# Side-chain chemistry at a nanobody interface with indole-3-glycerol phosphate synthase

A site crowded with charges of both signs poses an awkward chemical problem: a binder must replace the water around those groups, yet a side chain that complements one may repel its neighbour. The site considered here, on bacterial indole-3-glycerol phosphate synthase, was of this kind, with lysines, arginines and glutamates interspersed with small nonpolar patches. Every structure and outcome below was computed, and none rests on a binding measurement.

Target sequence: MSVLDDIVDGVRIDLAERESELGLADLRAALADVDAPRDPMPHFRAAGSSVIAEVKRRSPSKGDLAEIPDPTVLARQYADGGAAAISVLTEQRRFGGSLADLRAVRAAVGTPLLRKDFIVTSYQLVEARAAGADLALLIVAALDDDLLRRLYDEARELGLTVLVEVHDEPETERAIELGAELIGVNARNLKTLAVDHDTFGRLAPLVPDDRVLVAESGISGPADVQRFVDQGARAVLVGEALVKDGDARRAVEQMTGLETNEGSTA

Starting nanobody: EVQLVESGGGQVETGGSLRLSCQASGSISSLDVQAWFRQRPGKEREFVATIDLFIGATTYGSSVKGRFTISRDNAKSTVYLQMNSLKPEDTAVYYCYADSDSDESWGQGTQVTVSS

Modelled complex:
């Protein structure tokens, strides 16, 4: 059993509790009062790097020494810095996130919001829409082809932009065949859990030019963003590096608008 | 920045046991993963075991599964590798590894030698 399988098992348990309290039909009815999703794709297709800025609660290792940031304060700093989208972790067990965080961020900013979670059911897609998300994450490694297709199509029908996350060559081919417009390459090896800095450079050449590539993980500053842009990334998903120096607005500004260096090819 | 210090290496006979320790210090609240890798003589560095720090899930390399156990003492910020039923093929420098979503750190390594 993989670490991903364990995470998904926990997600399904927590999901079952929410479903028992509010059924899918009632959740769908709630969409009547929710604004149409914002479309982030024009920003991602524009010249220069885009930042998907992540709001993630850092849990302390046992001993409770870490500061837990206020999601709305951080989200406003990200928006002021020009983030093209804000990623809000809603997975409870590993990341300490919640739908309450997503709703709070939605109320605080107009920036497109990504629900960063492990979506394996239609209920979760409707849930994301109801909470005010504009984008949803689908992780190829967590979904067989039939389920991936059904969830992708349903997310699009709900008006959501879908970030389709891949880790290796077979998953990349599955995302391409799906017709995914926005493909995220995650450098974390699913077997070792270690970050492999070569992953983006290996997978990016496989992807047709008409798709938007997002580099996830392995970004510690603007130099890493420049390297990914030179390899074909149009956007980067960044969390920890944006907050480490205490000026999240400036950190987003420094990672935005970077273009391919002269003489470099991806 | 995270600093990693391994200990517990040494020489042991085939079939014996050793326990490696790796103490992490510095910016440890940001860590997502700790792991062990090893480099056998004349070989590339290879994966041994990993532990997710949030939910405690573990994964092992195929050559050590069932014989080695990774564990963590969160209060001490220390990861252990319990190595049982050691074979001469387990002779290697063992490296502690830790990462977050933005950065990674490696220990200096500790030698394990398994004699016939």
């Amino acid at each position: 059993m993989s670490v991903l399988d364990d995470i998904v098992d926990g997600v399904r348990i927590d999901l079952a509790e929410r479903e028992s309290e509010l059924g899918l039909a009632d959740l769908r009815a709630a969409l009547a009062d929710v604004d149409a999703p914002r479309d982030p794709m024009p920003h991602f297709r524009a010249a220069g790097s885009s930042v998907i800025a992540e709001v993630k609660r850092r849990s302390p290792s046992k001993g409770d020494l870490a500061e837990i940031p206020d999601p709305t304060v951080l989200a406003r700093q990200y928006a002021d810095g020009g983030a093209a989208a804000i990623s809000v972790l809603t997975e409870q067990r590993r990341f300490g996130g919640s739908l309450a965080d997503l709703r709070a961020v939605r109320a605080a900013v107009g920036t497109p919001l990504l629900r960063k979670d492990f979506i394996v059911t239609s209920y979760q897609l409707v849930e994301a829409r109801a909470a005010g998300a504009d984008l949803a994450l689908l992780i190829v490694a967590a979904l067989d082809d039939d389920l991936l297709r059904r969830l992708y199509d349903e997310a699009r029908e709900l008006g959501l932009t879908v970030l389709v996350e891949v880790h290796d060559e077979p998953e990349t081919e599955r995302a391409i065949e799906l017709g995914a417009e926005l493909i995220g390459v995650n450098a974390r090896n699913l077997k070792t859990l270690a970050v492999d800095h070569d992953t983006f450079g290996r997978l990016a050449p496989l992807v047709p030019d008409d798709r938007v590539l997002v580099a996830e993980s392995g970004i510690s500053g603007p130099a890493d963003v420049q390297r990914f842009v030179d390899q074909g990334a149009r956007a980067v998903l960044v969390g920890e590096a944006l907050v480490k120096d205490g000026d999240a607005r400036r950190a987003v500004e420094q990672m935005t608008g970077l273009e391919t260096n002269e003489g470099s090819t991806a | 920045e995270v600093q990693l210090v391994e200990s517990g290496g040494g020489q042991v006979e085939t079939g014996g046991s050793l326990r490696l320790s790796c103490q992490a210090s510095g910016s440890i609240s940001s860590l997502d993963v700790q792991a062990w890798f090893r480099q056998r003589p004349g070989k590339e560095r290879e994966f041994v075991a990993t532990i997710d720090l949030f939910i405690g899930a573990t994964t092992y390399g195929s050559s050590v599964k069932g014989r080695f156990t990774i564990s963590r003492d969160n209060a001490k910020s220390t990861v252990y590798l319990q190595m049982n039923s050691l074979k001469p093929e387990d002779t290697a420098v063992y490296y502690c590894y830790a990462d977050s979503d933005s950065d990674e750190s490696w220990g200096q390594g500790t030698q394990v030698t398994v004699s016939s």

Residues are numbered sequentially along each chain, rather than by an antibody convention. In the starting model, the nanobody's CDR2 loop met the target's R94, while CDR1 and CDR3 approached the target's R188 and E240. Binder residues from all three loops and the framework lay along the target segment from T192 to V195. Each mutant was made from, and compared with, the best design so far, called the current lead.

## The serines facing E240

Changing S to L at position 102, in CDR3, was predicted to be deleterious. The serine had rested against the target's S220 and hydrogen-bonded to its E240. Leucine lay against E240 and A241 but had no hydroxyl to offer, and the binder's S30 and S100 also lost their hydrogen bonds to E240. Nonpolar contact was apparently a poor exchange for donors around this carboxylate, and the starting design remained the lead.

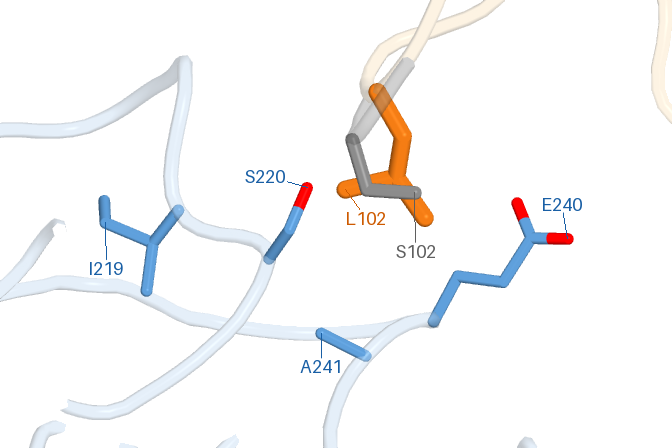
S to L at position 102 is shown near target S220, E240 and A241, with the old side chain gray, the new one orange and target residues blue. The close-ups each come from a single predicted structure, whose polar contacts are dashed; some don't hold up in repeat predictions, and the text doesn't count them.

The next mutant combined S to L at position 30, in CDR1, with E to T at position 104, in CDR3, and was predicted to be neutral. L30 gave up the serine's hydrogen bond to the target's E240 and only grazed that residue and K62. T104 retained a hydrogen bond to the target's H197 and added contact with V195. Either both mutations mattered little or their effects cancelled; neither was kept.

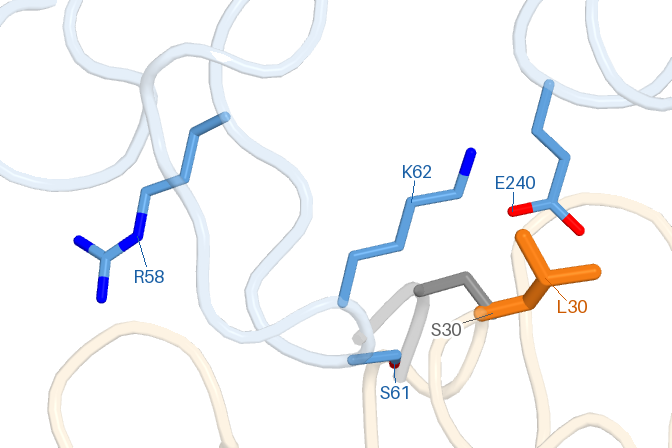
S to L at position 30 is shown with target R58, S61, K62 and E240.

## CDR1, CDR2 and the target's basic loops

A double mutant in CDR2, D to E at position 52 and F to M at position 54, ranked lower. In the lead, D52 formed a salt bridge with the target's R94 and F54 lay against the same arginine. The mutant could not be placed reliably on the target, so its contacts were unknown. A longer acid and the loss of a flat ring could each have disturbed the fit around R94, but the two effects could not be separated.

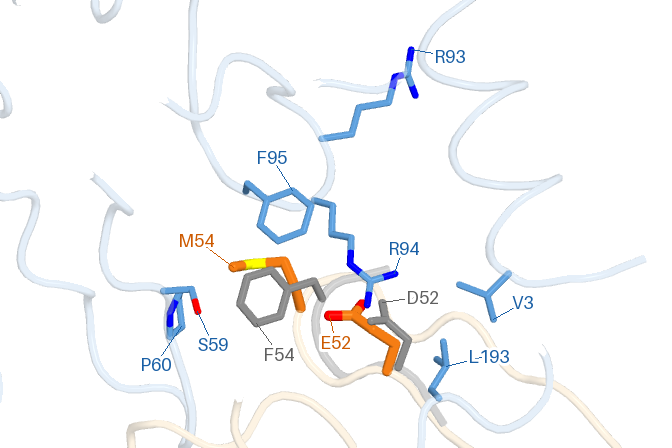
D to E at position 52 and F to M at position 54 are shown with target S59, P60, R94 and L193.

Within CDR1, S to F at position 29 together with Q to M at position 34 was predicted to be beneficial. The serine had only brushed the target's R58, S59 and S61, whereas phenylalanine settled against R58, E240 and V243. An aromatic ring suits such a surface, since it can cover both a valine and the hydrocarbon stems of charged residues. Position 34 made no persistent target contact before or after. CDR3 also shifted, with the binder's D101 exchanging its links to the target's K56 and G218 for a hydrogen bond to the E240 backbone. F29 was the likelier source of the gain, although it was not tested alone. Both mutations were carried forward in the new lead.

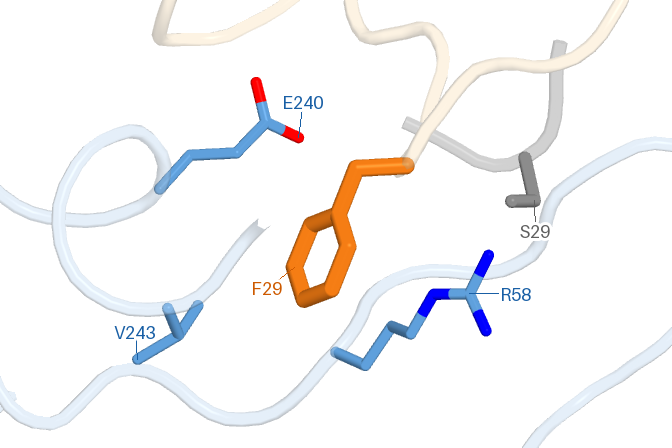
S to F at position 29 is shown with target R58, E240 and V243, the old binder laid onto the new pose.

Replacing G with S at position 26, at the start of CDR1, was predicted to be harmful. Neither residue held a contact with the target, yet the binder's F29 withdrew from the target's E240 and V243, and its F54 from P60. Glycine allows backbone angles that other residues resist, so it may have helped the loop present F29. The glycine stayed.

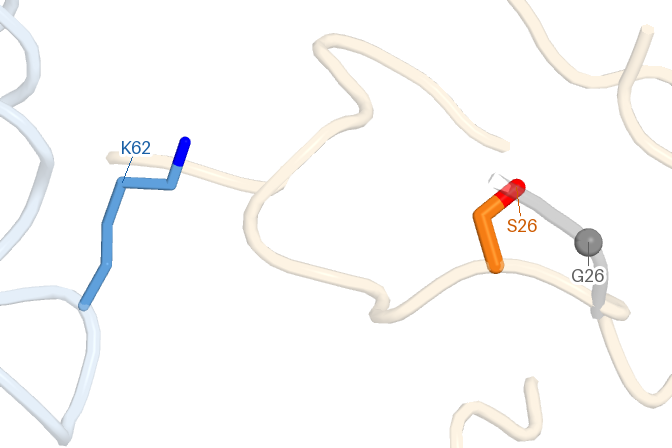
G to S at position 26 is shown with target K62.

The mutant with V to A at position 33, also in CDR1, ranked far lower. Both side chains touched the target's L193, but alanine offered less nonpolar surface. The binder's framework F37 also lost contact with the target's A194, and E104 no longer lay against H197. Removing two methyl groups probably loosened the packing around L193, although the contacts alone did not account for so large a penalty.

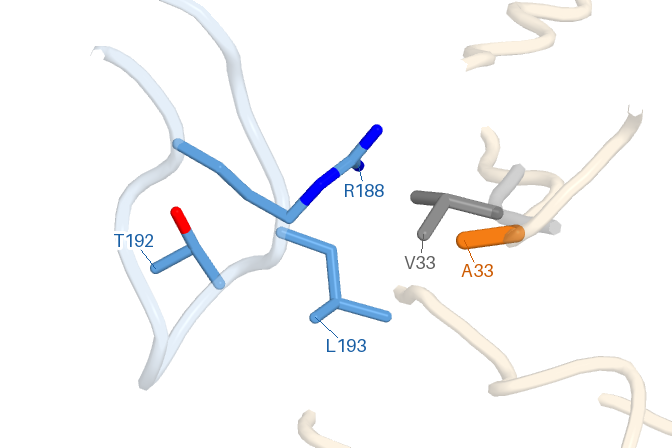
V to A at position 33 is shown with target R188, T192 and L193.

Combining F to M at position 29 with S to H at position 102 was predicted to be strongly deleterious. Methionine maintained none of the ring's contacts with the target's R58, E240 and V243. Histidine stayed against S220 and E240 and made a backbone hydrogen bond to S220, but lost the serine's hydrogen bonds to E240. Further away, the binder's T50 released the target's T192. With CDR1 and CDR3 altered together, neither mutation could be blamed alone.

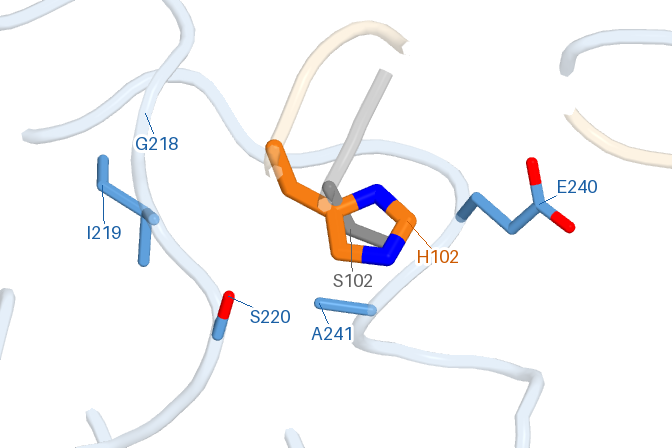
S to H at position 102 is shown with target G218, S220, E240 and A241.

A mutant carrying S to D at position 27, in CDR1, and F to V at position 54, in CDR2, ranked below the current lead. Position 27 stayed clear of the target in both forms. Phenylalanine had spanned the target's S59, P60 and R94, while the shorter valine reached only R94, and the binder's F29 again left E240 and V243. Reduced coverage at position 54 was a plausible cause, though an indirect effect of D27 on CDR1 remained possible.

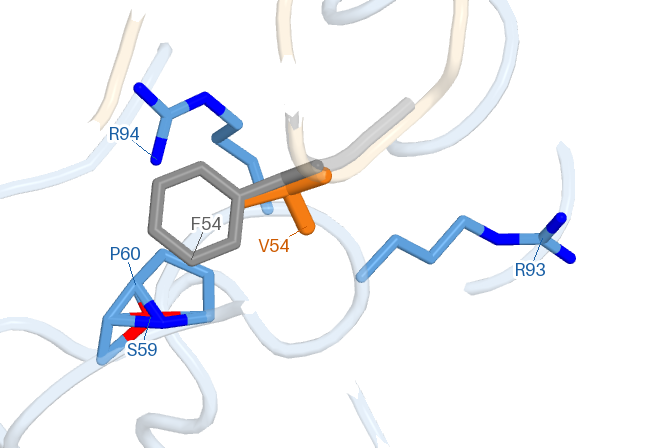
F to V at position 54 is shown with target S59, P60, R93 and R94.

Shortening I to V at position 55 was predicted to be harmful as well. Valine still touched the target's R94, but the neighbouring binder residue D52 no longer packed against it, and D101 lost its hydrogen bond to the target's E240 backbone. The extra carbon of isoleucine may have helped hold CDR2 snugly around the arginine, so the lead kept I55.

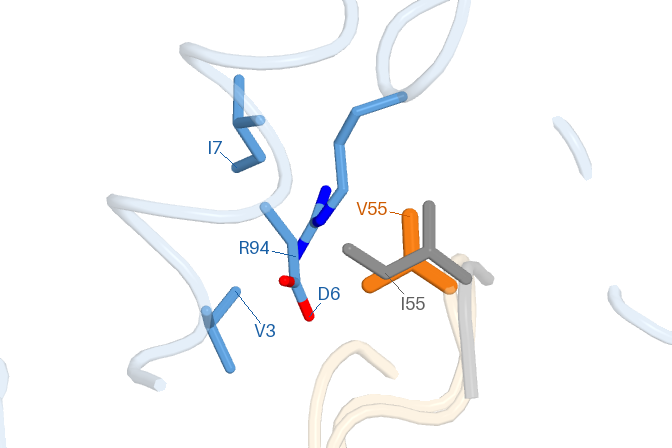
I to V at position 55 is shown with target V3, D6, I7 and R94.

## CDR3 and the surface from R188 to K244

Introducing S to L at position 27 along with D to Y at position 99 was predicted to be deleterious. L27, like the serine, found no lasting partner. In CDR3, D99 had formed a salt bridge with the target's R188, whereas tyrosine simply lay against R188 and V195. The binder's S100 lost its hydrogen bond to the target's E240, and F29 moved off V243. A bulky ring in place of a short polar group may have displaced these contacts, but L27 could also have contributed.

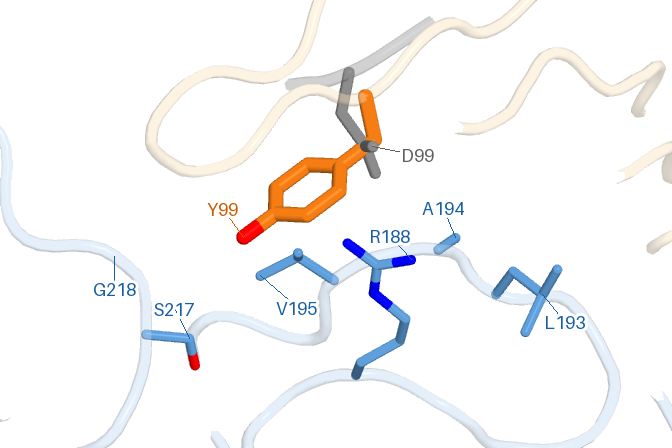
D to Y at position 99 is shown with target R188, L193, A194 and V195.

The single mutation D to N at position 99 ranked higher. The salt bridge with the target's R188 became a hydrogen bond, and asparagine made another to the backbone of L193. An amide is about the size of a carboxylate but can donate as well as accept, which probably let it satisfy both partners. This came despite the binder's F37 losing contact with the target's T192 and A194, and despite D32 and D101 lying near the like-charged E240. The mutant became the current lead.

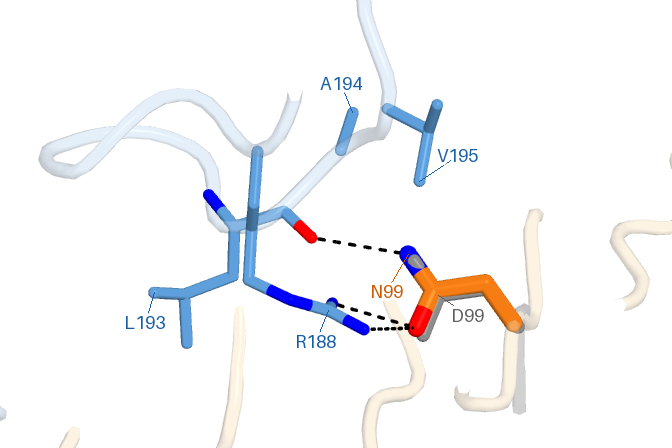
D to N at position 99 is shown with target R188, L193, A194 and V195.

One residue along, S to D at position 100 was predicted to be harmful. A hydroxyl that had hydrogen-bonded to the target's E240 was replaced by a negative charge beside that glutamate. The binder's D32 switched its salt bridge from the target's K56 to R58, and D101 paired with K56, but these rearrangements apparently did not repay the lost donor and added repulsion. S100 was retained.

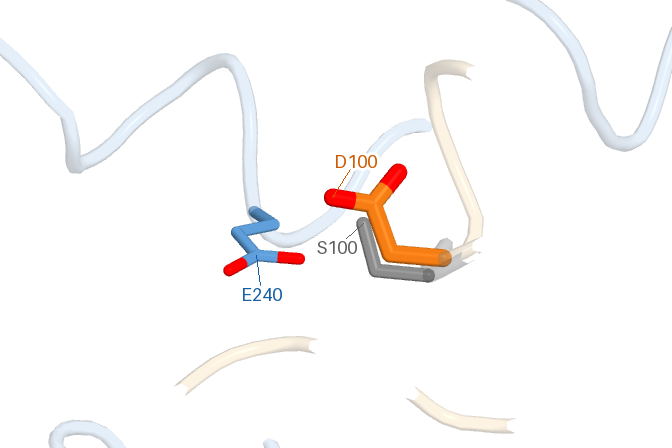
S to D at position 100 is shown with target E240.

Lengthening D to E at position 101 was predicted to be neutral. Aspartate had hydrogen-bonded to the target's E240 backbone while sitting near the charges of E54 and E240. Glutamate remained near E54, but reached K56 and added hydrogen bonds to the backbone of G218 and G239. The binder's D32, however, lost its own salt bridge with K56. One acid seemed to have taken the lysine from another, and the lead was unchanged.

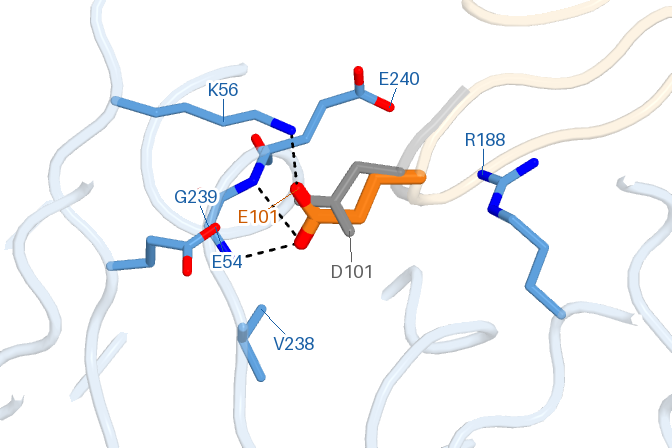
D to E at position 101 is shown with target E54, K56, G239 and E240.

The mutation D to A at position 103 was predicted to be harmless, although no improvement. It removed a salt bridge with the target's K244, and alanine made no replacement contact. That ion pair evidently contributed little, perhaps because water could solvate both charges about as well. The lead kept D103.

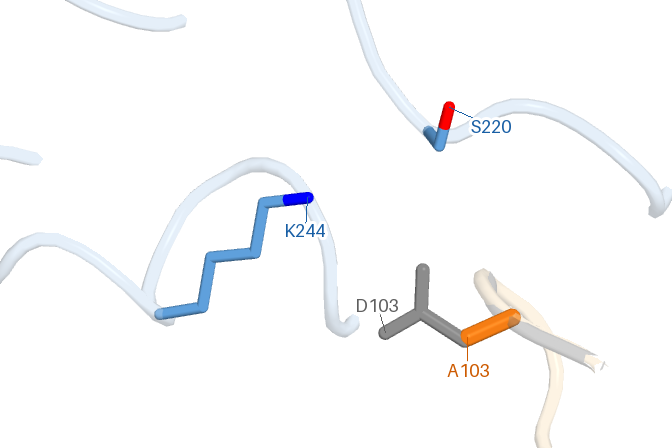
D to A at position 103 is shown with target S220 and K244.

Pairing D to E at position 32, in CDR1, with D to Y at position 103 gave a mutant that ranked level with the lead. D32 had paired with the target's K56 while lying near E240; the longer E32 bridged K56, R94 and R188. Y103 gave up the salt bridge with K244 and only skimmed E240. Meanwhile the binder's F29 lost contact with the target's E240, as did the backbone hydrogen bonds from D101 and S102. These losses may have offset the new ion pairs, and neither mutation was adopted.

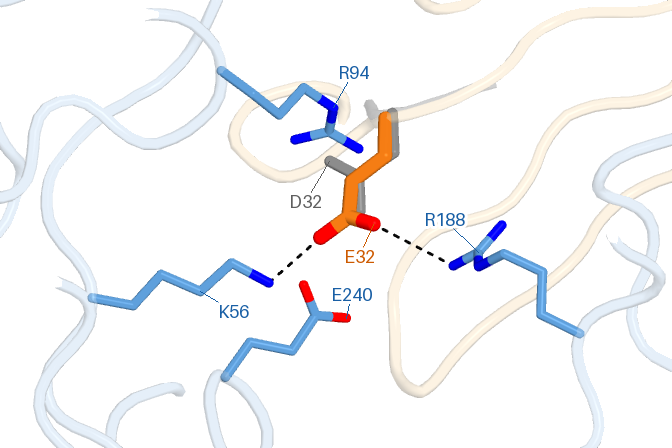
D to E at position 32 is shown with target K56, R94, R188 and E240.

Substituting S to K at position 102 was predicted to be severely deleterious. Although complementary in charge to the target's E240, lysine only lay against it and formed no salt bridge. The serine's hydrogen bonds to E240 and its contacts with S220 and A241 disappeared, and the binder's S100 and F29 also disengaged from E240. Taken with the leucine and histidine mutants, this suggested a space suited to a small hydroxyl-bearing residue, where opposite charge could not compensate for bulk.

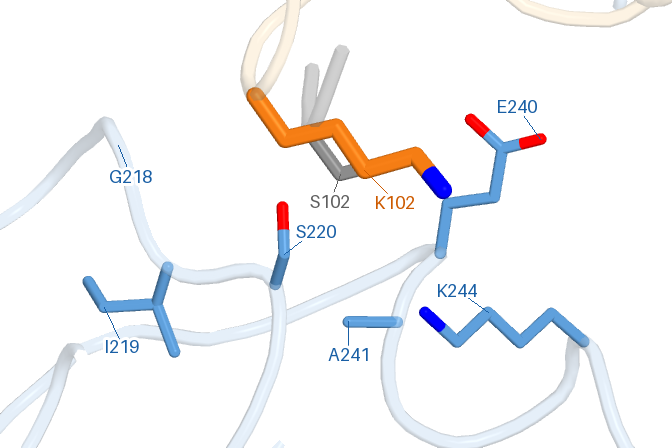
S to K at position 102 is shown with target S220, E240, A241 and K244.

## The interface as a whole

The best design carried S to F at position 29, Q to M at position 34 and D to N at position 99. It ranked far higher than the starting nanobody, and its interface was predicted with confidence.

Final nanobody: EVQLVESGGGQVETGGSLRLSCQASGSIFSLDVMAWFRQRPGKEREFVATIDLFIGATTYGSSVKGRFTISRDNAKSTVYLQMNSLKPEDTAVYYCYANSDSDESWGQGTQVTVSS

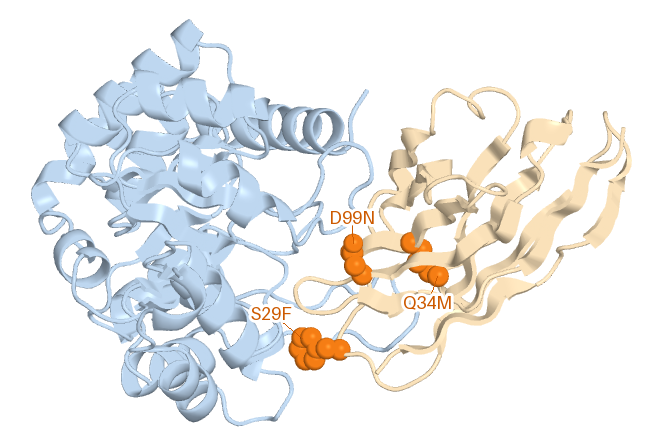
The whole final complex is shown with the target pale blue, the binder pale orange and the side chains that differ from the start as orange spheres.

Around the target's E240, the predictions favored small hydrogen-bond donors at binder positions 100 and 102, with an aromatic ring at position 29 covering the target's R58, E240 and V243. At the target's R188 and L193, they favored a short amide at binder position 99 and valine over alanine at position 33. The target's R94 appeared best served by the binder's D52, F54 and I55, though only the isoleucine was tested alone.

The modelled interface tolerated the changes tried at binder positions 30, 32, 101, 103 and 104, and extra salt bridges did not in themselves raise the ranking. The predictions argued against an acid at position 100, bulk at position 102, smaller nonpolar side chains at positions 33 and 55, and loss of the glycine at position 26. For all its charge, this site was predicted to prefer close packing and well-placed neutral hydrogen-bonding groups.